The target was a bacterial STAS domain-containing protein.

Target sequence: MPDFNISVREQNGVVIIDTDGYLNNVGGEIIASECYSQVDKGKKDFILNLEKSPVVNSIGVSIIIEIIEKLQDVNGSLSYFNLAPIVDKTFSIMGLTKYSTIYTNEAEALKNLTG

Starting minibinder sequence: SEEERQRLLLRMFRLLRALRRELAAQGQAISADDVVEIKDPDKLAEDLLAVLASLAERSGSEDAEREYASIREAFRQ

Co-folded model of the target and the binder:
Amino acid sequence: MPDFNISVREQNGVVIIDTDGYLNNVGGEIIASECYSQVDKGKKDFILNLEKSPVVNSIGVSIIIEIIEKLQDVNGSLSYFNLAPIVDKTFSIMGLTKYSTIYTNEAEALKNLTG
Amino acid sequence: SEEERQRLLLRMFRLLRALRRELAAQGQAISADDVVEIKDPDKLAEDLLAVLASLAERSGSEDAEREYASIREAFRQ
């Protein structure tokens, strides 16, 4: 059974989560749990590195939407970089880019979020 | 319109989340047939409708079945 793994980094108050694995119910819940734990610690701005998560299912997307909504409650933000074309297209046709931001790479995301 | 399609997809995903929670509370497991593996984003709404129909029926929730029926009607227009 393939595992879903994350590594968590922080740059100038922005939390960066690197993911590795299938963005399904298991992966989505691991990301969400980490985001909510960091919110409890006062963080509100998050970036997902999706380079190693090129496949997504409907439950994974549902959890991403839940994270977006939770972060809106704390005036935070969710951003992403290194999206595979299918993931990028899925987020685009759903209009998630109205509530979150896709960047080309980490440097671009950090530049826009940290100022 | 594109905006209407985006709103409809968000309604579908919110219903999916609600159904997952309801079925879990009933002790039912979500199987592979209850998820859409996203290989063609342009077919996502159609694939979700099929899954939502099955989940809403299994849930026995009148509220969920009403929301599903409303979503199905909106999709057909």

All structures were computed, so every effect on binding is a prediction rather than a measurement.

The first variant changed the binder from L to N at position 44, in helix 2, where leucine had rested against target M94. Predicted affinity decreased sharply relative to the starting design, which remained the reference. N44 made no steady target contact, and the salt bridge from binder D42 to target K89 disappeared. A polar amide probably suited this hydrophobic spot poorly and may have unsettled the neighboring binder loop.

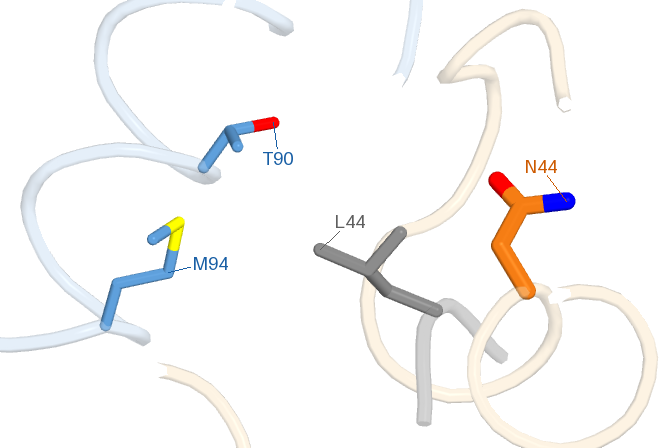
L to N at position 44 near target T90 and M94, with the old side chain gray, the new one orange and target residues blue. The close-ups each come from a single predicted structure, whose polar contacts are dashed; the description keeps to bonds found in a majority of the models.

F to Q at position 13 replaced a helix 1 ring that lay against target S58, V61, S62, I65 and M94. This variant was predicted to bind far worse. Q13 formed a hydrogen bond with S62 but lost the packing against S58 and V61. The polar contact apparently could not make up for the broad nonpolar surface of the ring.

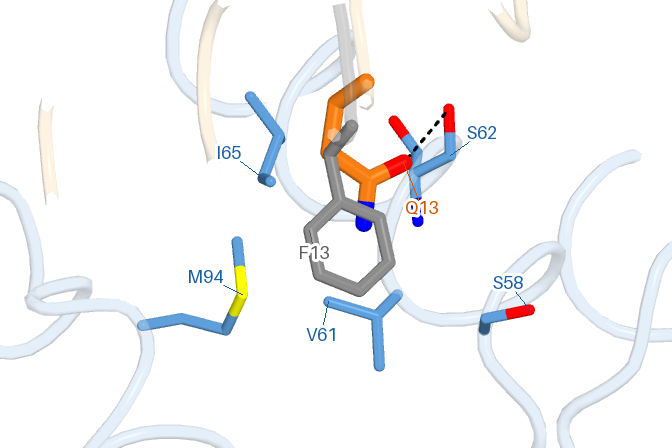
F to Q at position 13, with target S58, V61, S62, I65 and M94.

The next variant combined E to G at position 3, Q to D at position 6 and I to S at position 30. In helix 1, E3 had grazed target K98, while Q6 hydrogen-bonded to it and touched target M94 and G95. Loop residue I30 had only brushed target I59. Predicted affinity was essentially unchanged, and the mutations were not kept. D6 preserved the packing and formed a salt bridge with K98, plausibly an even trade, while G3 and S30 made no lasting contact.

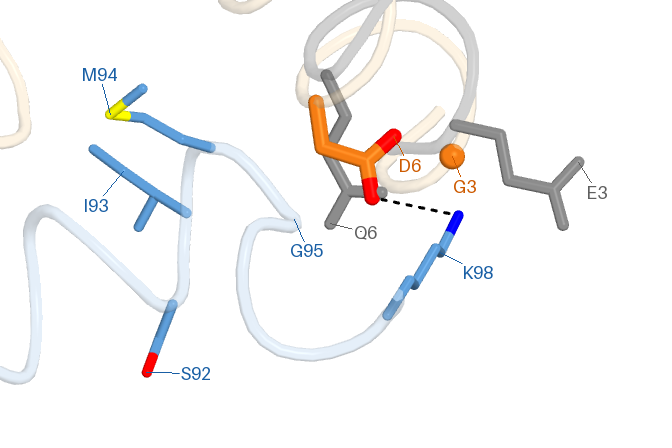
Q to D at position 6 and E to G at position 3, near target M94, G95 and K98.

P to Y at position 41 altered a loop residue that sat against target I86, K89 and T90. The calculation strongly disfavored it. Y41 touched target I93 in place of T90, and both the binder D42 salt bridge and the binder L44 contact with target M94 were lost. The loop may have needed the compact, rigid proline to position its neighbors.

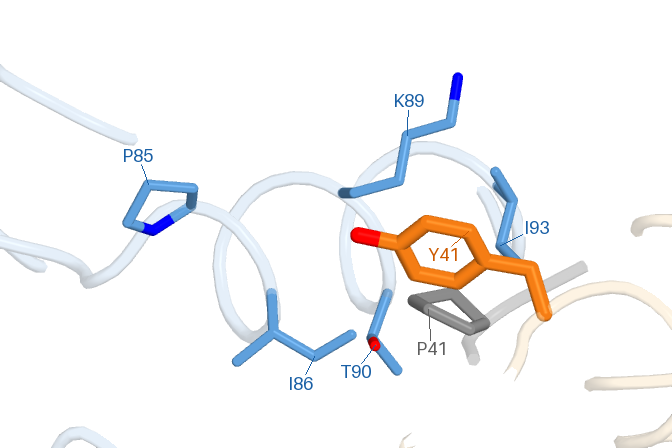
P to Y at position 41, with target I86, K89, T90 and I93.

R to E at position 20 reversed a charge in helix 1, where arginine had paired with target E29 and leaned on target I59. The variant came out ahead in the prediction and became the reference. E20 still touched I59, as binder L16 now did. Binder R17 left target E69, formed a salt bridge with E29 and met target I63. Removing one arginine may have let the other settle into a better position on this acidic surface.

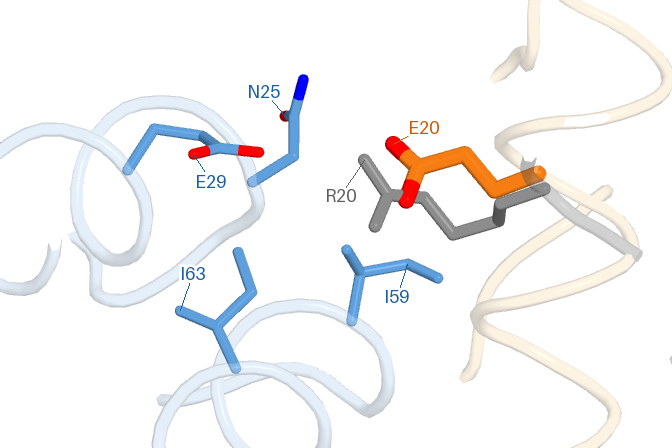
R to E at position 20, with target N25, E29, I59 and I63.

On that background came F to L at position 13, V to Y at position 35 and V to Y at position 36. F13 had covered the patch around target V61 and I65. In the loop, V35 had touched target N57 and I59, and the V36 backbone had hydrogen-bonded to target S58. A large decrease in predicted affinity followed. L13 lost target S62 and Y35 had no steady partner, although Y36 kept the bond between backbones. A smaller anchor and a bulkier loop could both have contributed.

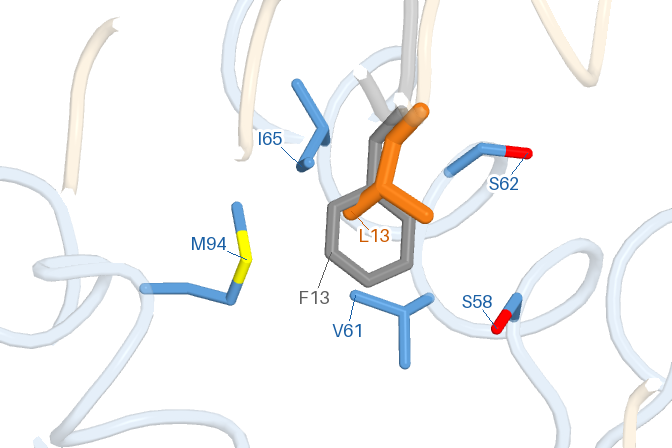
F to L at position 13, with target S58, V61, S62, I65 and M94.

L to I at position 10 changed the branching of a helix 1 side chain in contact with target I65. The prediction was about level, so the reference stood. I10 touched the same residue, suggesting that either aliphatic shape served here.

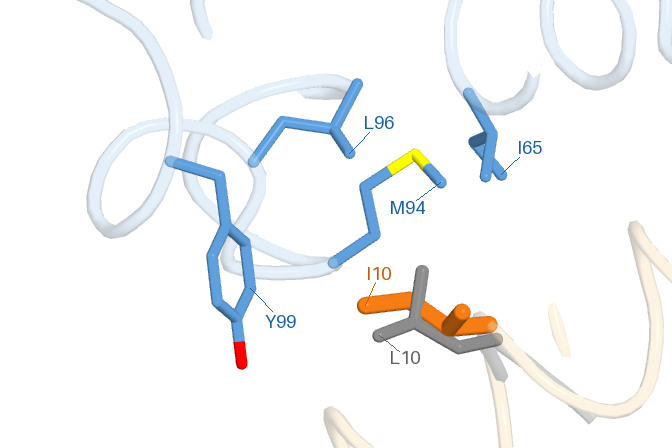
L to I at position 10, near target I65, M94, L96 and Y99.

L to W at position 9 enlarged the adjacent helix 1 residue, which had lain against target M94. The calculation showed no real preference, and leucine was retained. W9 still met M94. Elsewhere, binder I38 and P41 gained packing, while binder E37 lost its hydrogen bond to target Y22 and binder D42 its salt bridge, changes that perhaps offset each other.

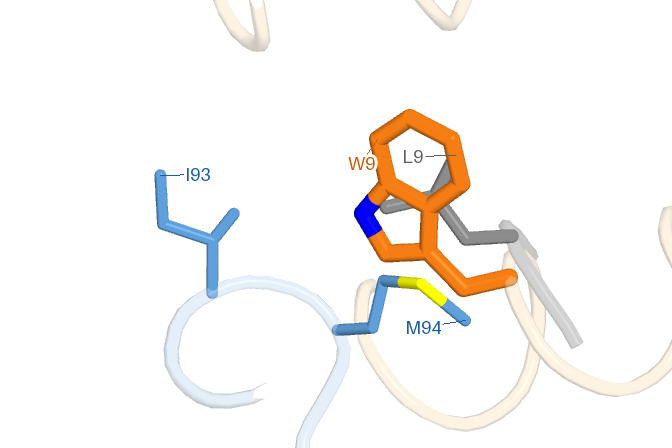
L to W at position 9, beside target I93 and M94.

I to Y at position 38 affected a loop residue that shared a backbone hydrogen bond with target V56 and nestled against target V56, N57 and T90. This mutation was expected to reduce affinity greatly. Y38 touched only target I86, and the backbone bond was gone. The long ring probably could not fit where isoleucine had, pulling this stretch of loop away from its partner.

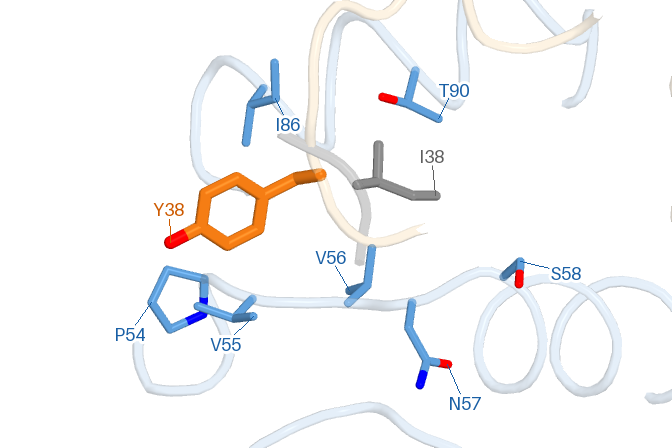
I to Y at position 38, with target V56, N57, I86 and T90.

E to P at position 62 fell in binder helix 3, where glutamate had no stable contact with the target. Predicted affinity hardly moved, and the mutation was not carried forward. Proline made no contact either. It often disrupts helices, but any disturbance was presumably too remote to affect the interface.

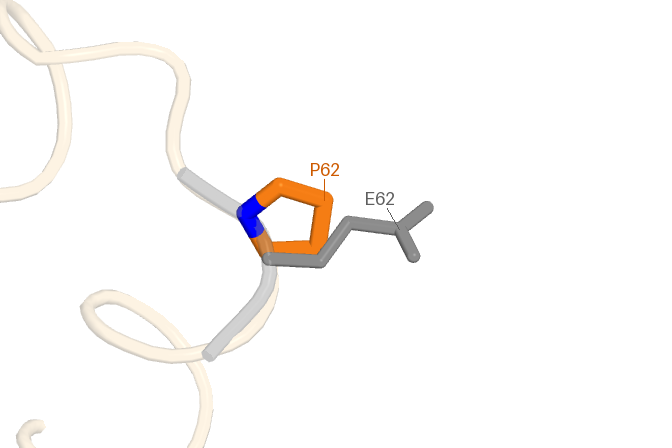
E to P at position 62, with no target residue near enough to draw.

R to K at position 17 exchanged one basic residue for another in helix 1. Arginine had bridged target E29 and E66 and touched target I63. The variant was predicted to bind about as well as the reference, which was kept. K17 retained the E29 salt bridge and packing against E66, so a positive charge reaching E29 may have been sufficient.

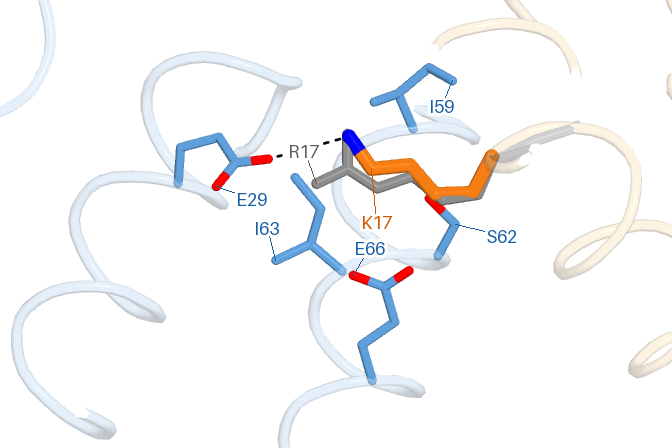
R to K at position 17, with target E29, I63 and E66.

Another variant joined Q to F at position 6, V to I at position 36 and I to A at position 38. Q6 had hydrogen-bonded to target K98, and the backbones of V36 and I38 to target S58 and V56, respectively. It came out far behind in the prediction. F6 lost the K98 bond and lay against target G95 and Y99. I36 took over the V56 backbone bond, while A38 only skimmed the target. The loop seemed to have slipped to fill the space left at position 38, though no single mutation could be blamed.

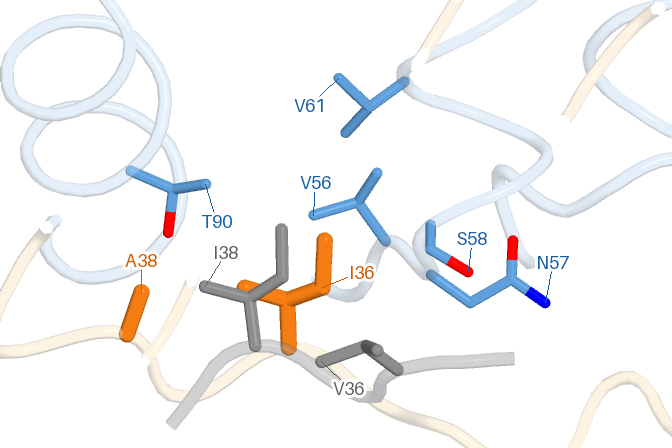
I to A at position 38 and V to I at position 36 near target V56, S58 and T90, with the old binder laid onto the new pose.

L to S at position 10, F to S at position 13 and I to N at position 38 were tried together. L10 and F13 had both touched target I65, and I38 had sat against target V56, N57 and T90. The calculation heavily disfavored the combination. No reliable placement of the binder emerged, so new contacts could not be assigned. Making all three residues polar likely removed too much of the hydrophobic interface.

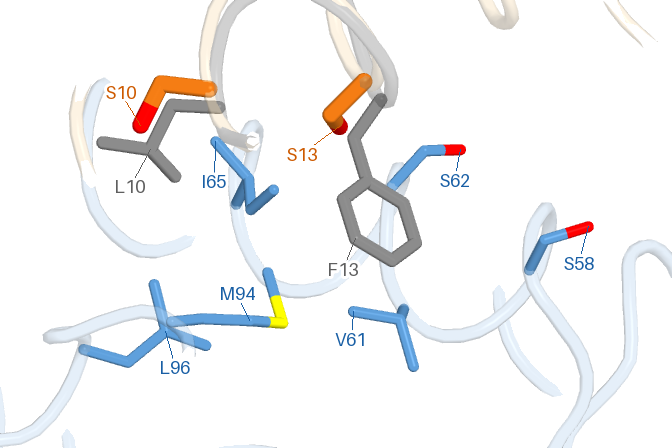
F to S at position 13 and L to S at position 10 near target V61, I65 and M94, with the variant laid onto the reference pose.

L to I at position 10 returned alongside L to H at position 16 and D to A at position 33. In helix 1, L10 had touched target I65 and L16 target S58 and I59, while loop residue D33 had no steady partner. This set was expected to enhance affinity, and all three mutations entered the reference. H16 stayed against I59 and added a hydrogen bond to S58. I10 made only glancing contacts, and A33 none that persisted. Since the position 10 mutation alone had been neutral, the histidine bond was a plausible cause, but an indirect effect of A33 could not be excluded.

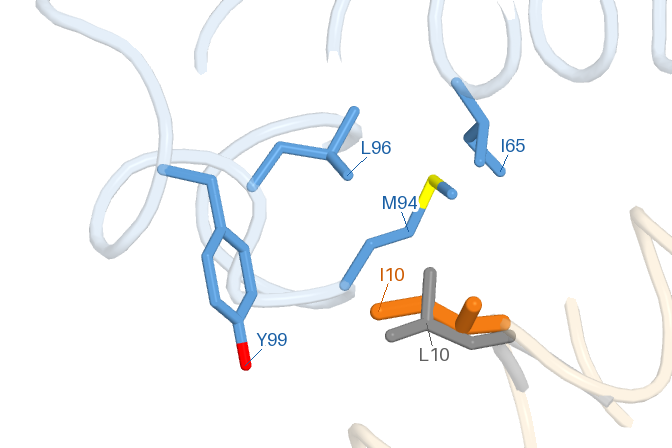
L to I at position 10, with target I65, M94, L96 and Y99.

The following variant carried R to E at position 21, I to F at position 38 and K to R at position 39. R21, in helix 1, had paired with target E66. In the loop, I38 had bonded to the target V56 backbone and K39 had grazed target I86. Predicted affinity decreased. E21 placed a negative charge near E66, F38 packed more widely but lost the backbone bond, and R39 remained marginal. Charge repulsion and the loosened loop were both reasonable explanations.

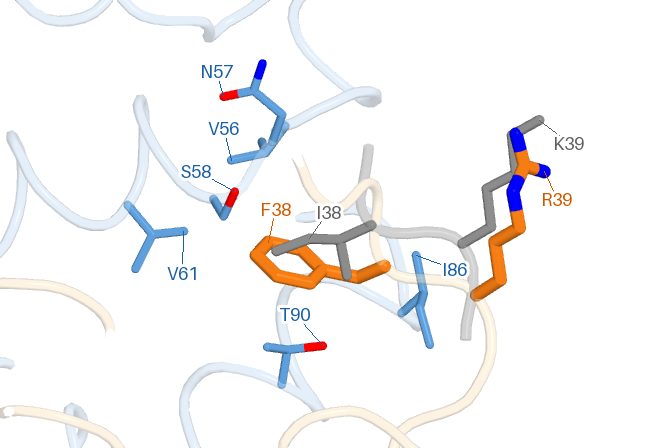
I to F at position 38 and K to R at position 39, near target V56, N57, I86 and T90.

F to D at position 13 was combined with H to F at position 16 and L to D at position 48. F13 had occupied the hydrophobic patch, H16 had hydrogen-bonded to target S58, and L48, in helix 2, had just reached that serine. The variant was predicted to bind much worse, and its position on the target was too uncertain to read contacts from. Burying acidic groups was probably costly, either at the interface or within the binder.

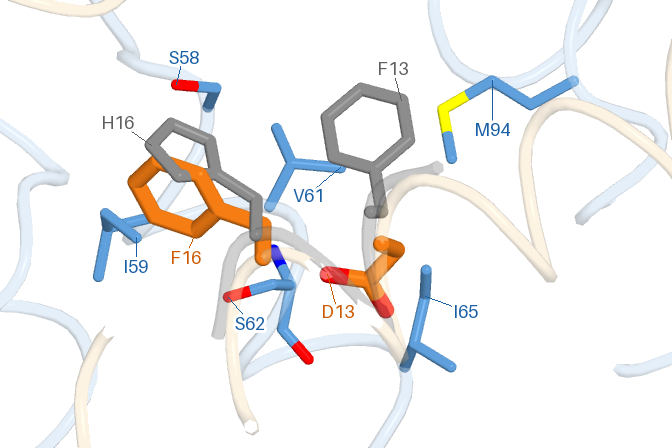
F to D at position 13 and H to F at position 16 near target S58, I59, V61 and M94, with the variant laid onto the reference pose.

R to H at position 17, R to A at position 21 and I to V at position 38 shortened three side chains. Both arginines had paired with target E66, R17 also with target E29, and I38 had touched target V56, N57 and T90. The prediction put this variant far behind. H17 hydrogen-bonded to E66, A21 had no steady contact, and V38 kept its backbone bond but lost N57. The missing salt bridges seemed the likeliest cause, although their effect was not isolated.

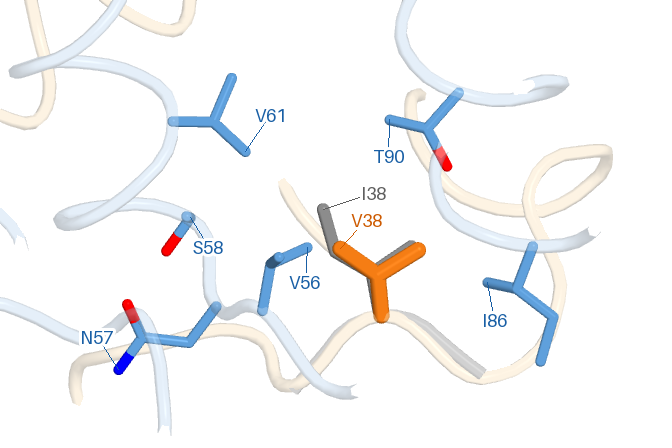
I to V at position 38, with target V56, N57 and T90.

R to Y at position 14, R to Y at position 17 and L to Q at position 44 came as a group. R14, in helix 1, had formed a salt bridge with target E69, R17 had bridged target E29 and E66, and L44 had touched target M94. Predicted affinity fell steeply. Both tyrosines lay against the target, and Y14 hydrogen-bonded to E69, but their salt bridges were gone and Q44 made only faint contact. Aromatic packing apparently could not offset the lost charges, the polar residue at position 44, or both.

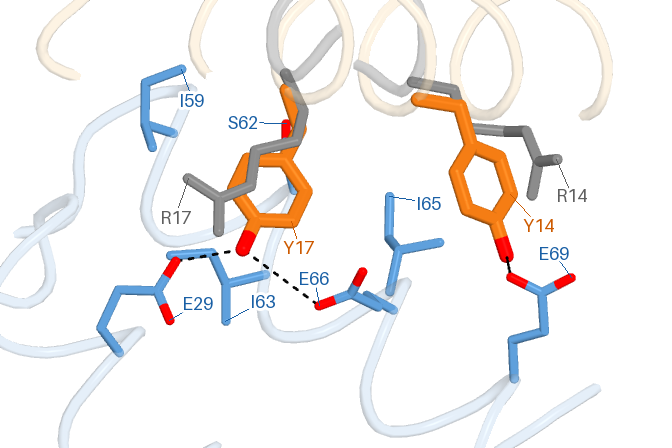
R to Y at positions 17 and 14, with target E29, I63, I65, E66 and E69.

The best design overall carried L to I at position 10, L to H at position 16, R to E at position 20 and D to A at position 33. It was predicted to bind far better than the start, with a confidently modeled interface.

Final sequence: SEEERQRLLIRMFRLHRALERELAAQGQAISAADVVEIKDPDKLAEDLLAVLASLAERSGSEDAEREYASIREAFRQ

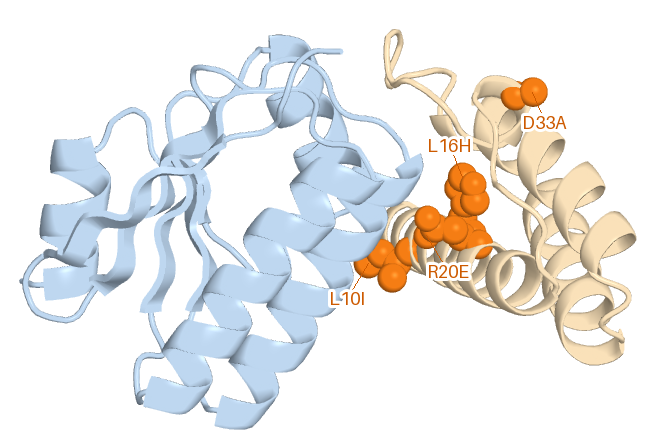
The final complex, with the target pale blue, the binder pale orange and side chains that differ from the start as orange spheres.

Taken together, the predictions favored a hydrophobic center, with binder F13 on the target patch around V61, I65 and M94, and binder L9 and L44 also against M94. Beside it, they favored basic residues at binder positions 14, 17 and 21 facing target E69, E29 and E66, with lysine tolerated at 17. More positive charge was not always preferred, since glutamate outdid arginine at binder position 20. Histidine at binder position 16 offered a hydrogen bond to target S58, though it was never tested alone.

In the loop, the predictions favored backbone pairing of binder V36 and I38 with target S58 and V56, with isoleucine kept at 38 and proline at 41. Binder positions 3, 6, 9, 10, 30 and 62 accepted some change. The changes to avoid, by these calculations, were polar residues at binder positions 13 and 44, aromatic rings at 38 and 41, and combinations that stripped positive charge from positions 14, 17 and 21.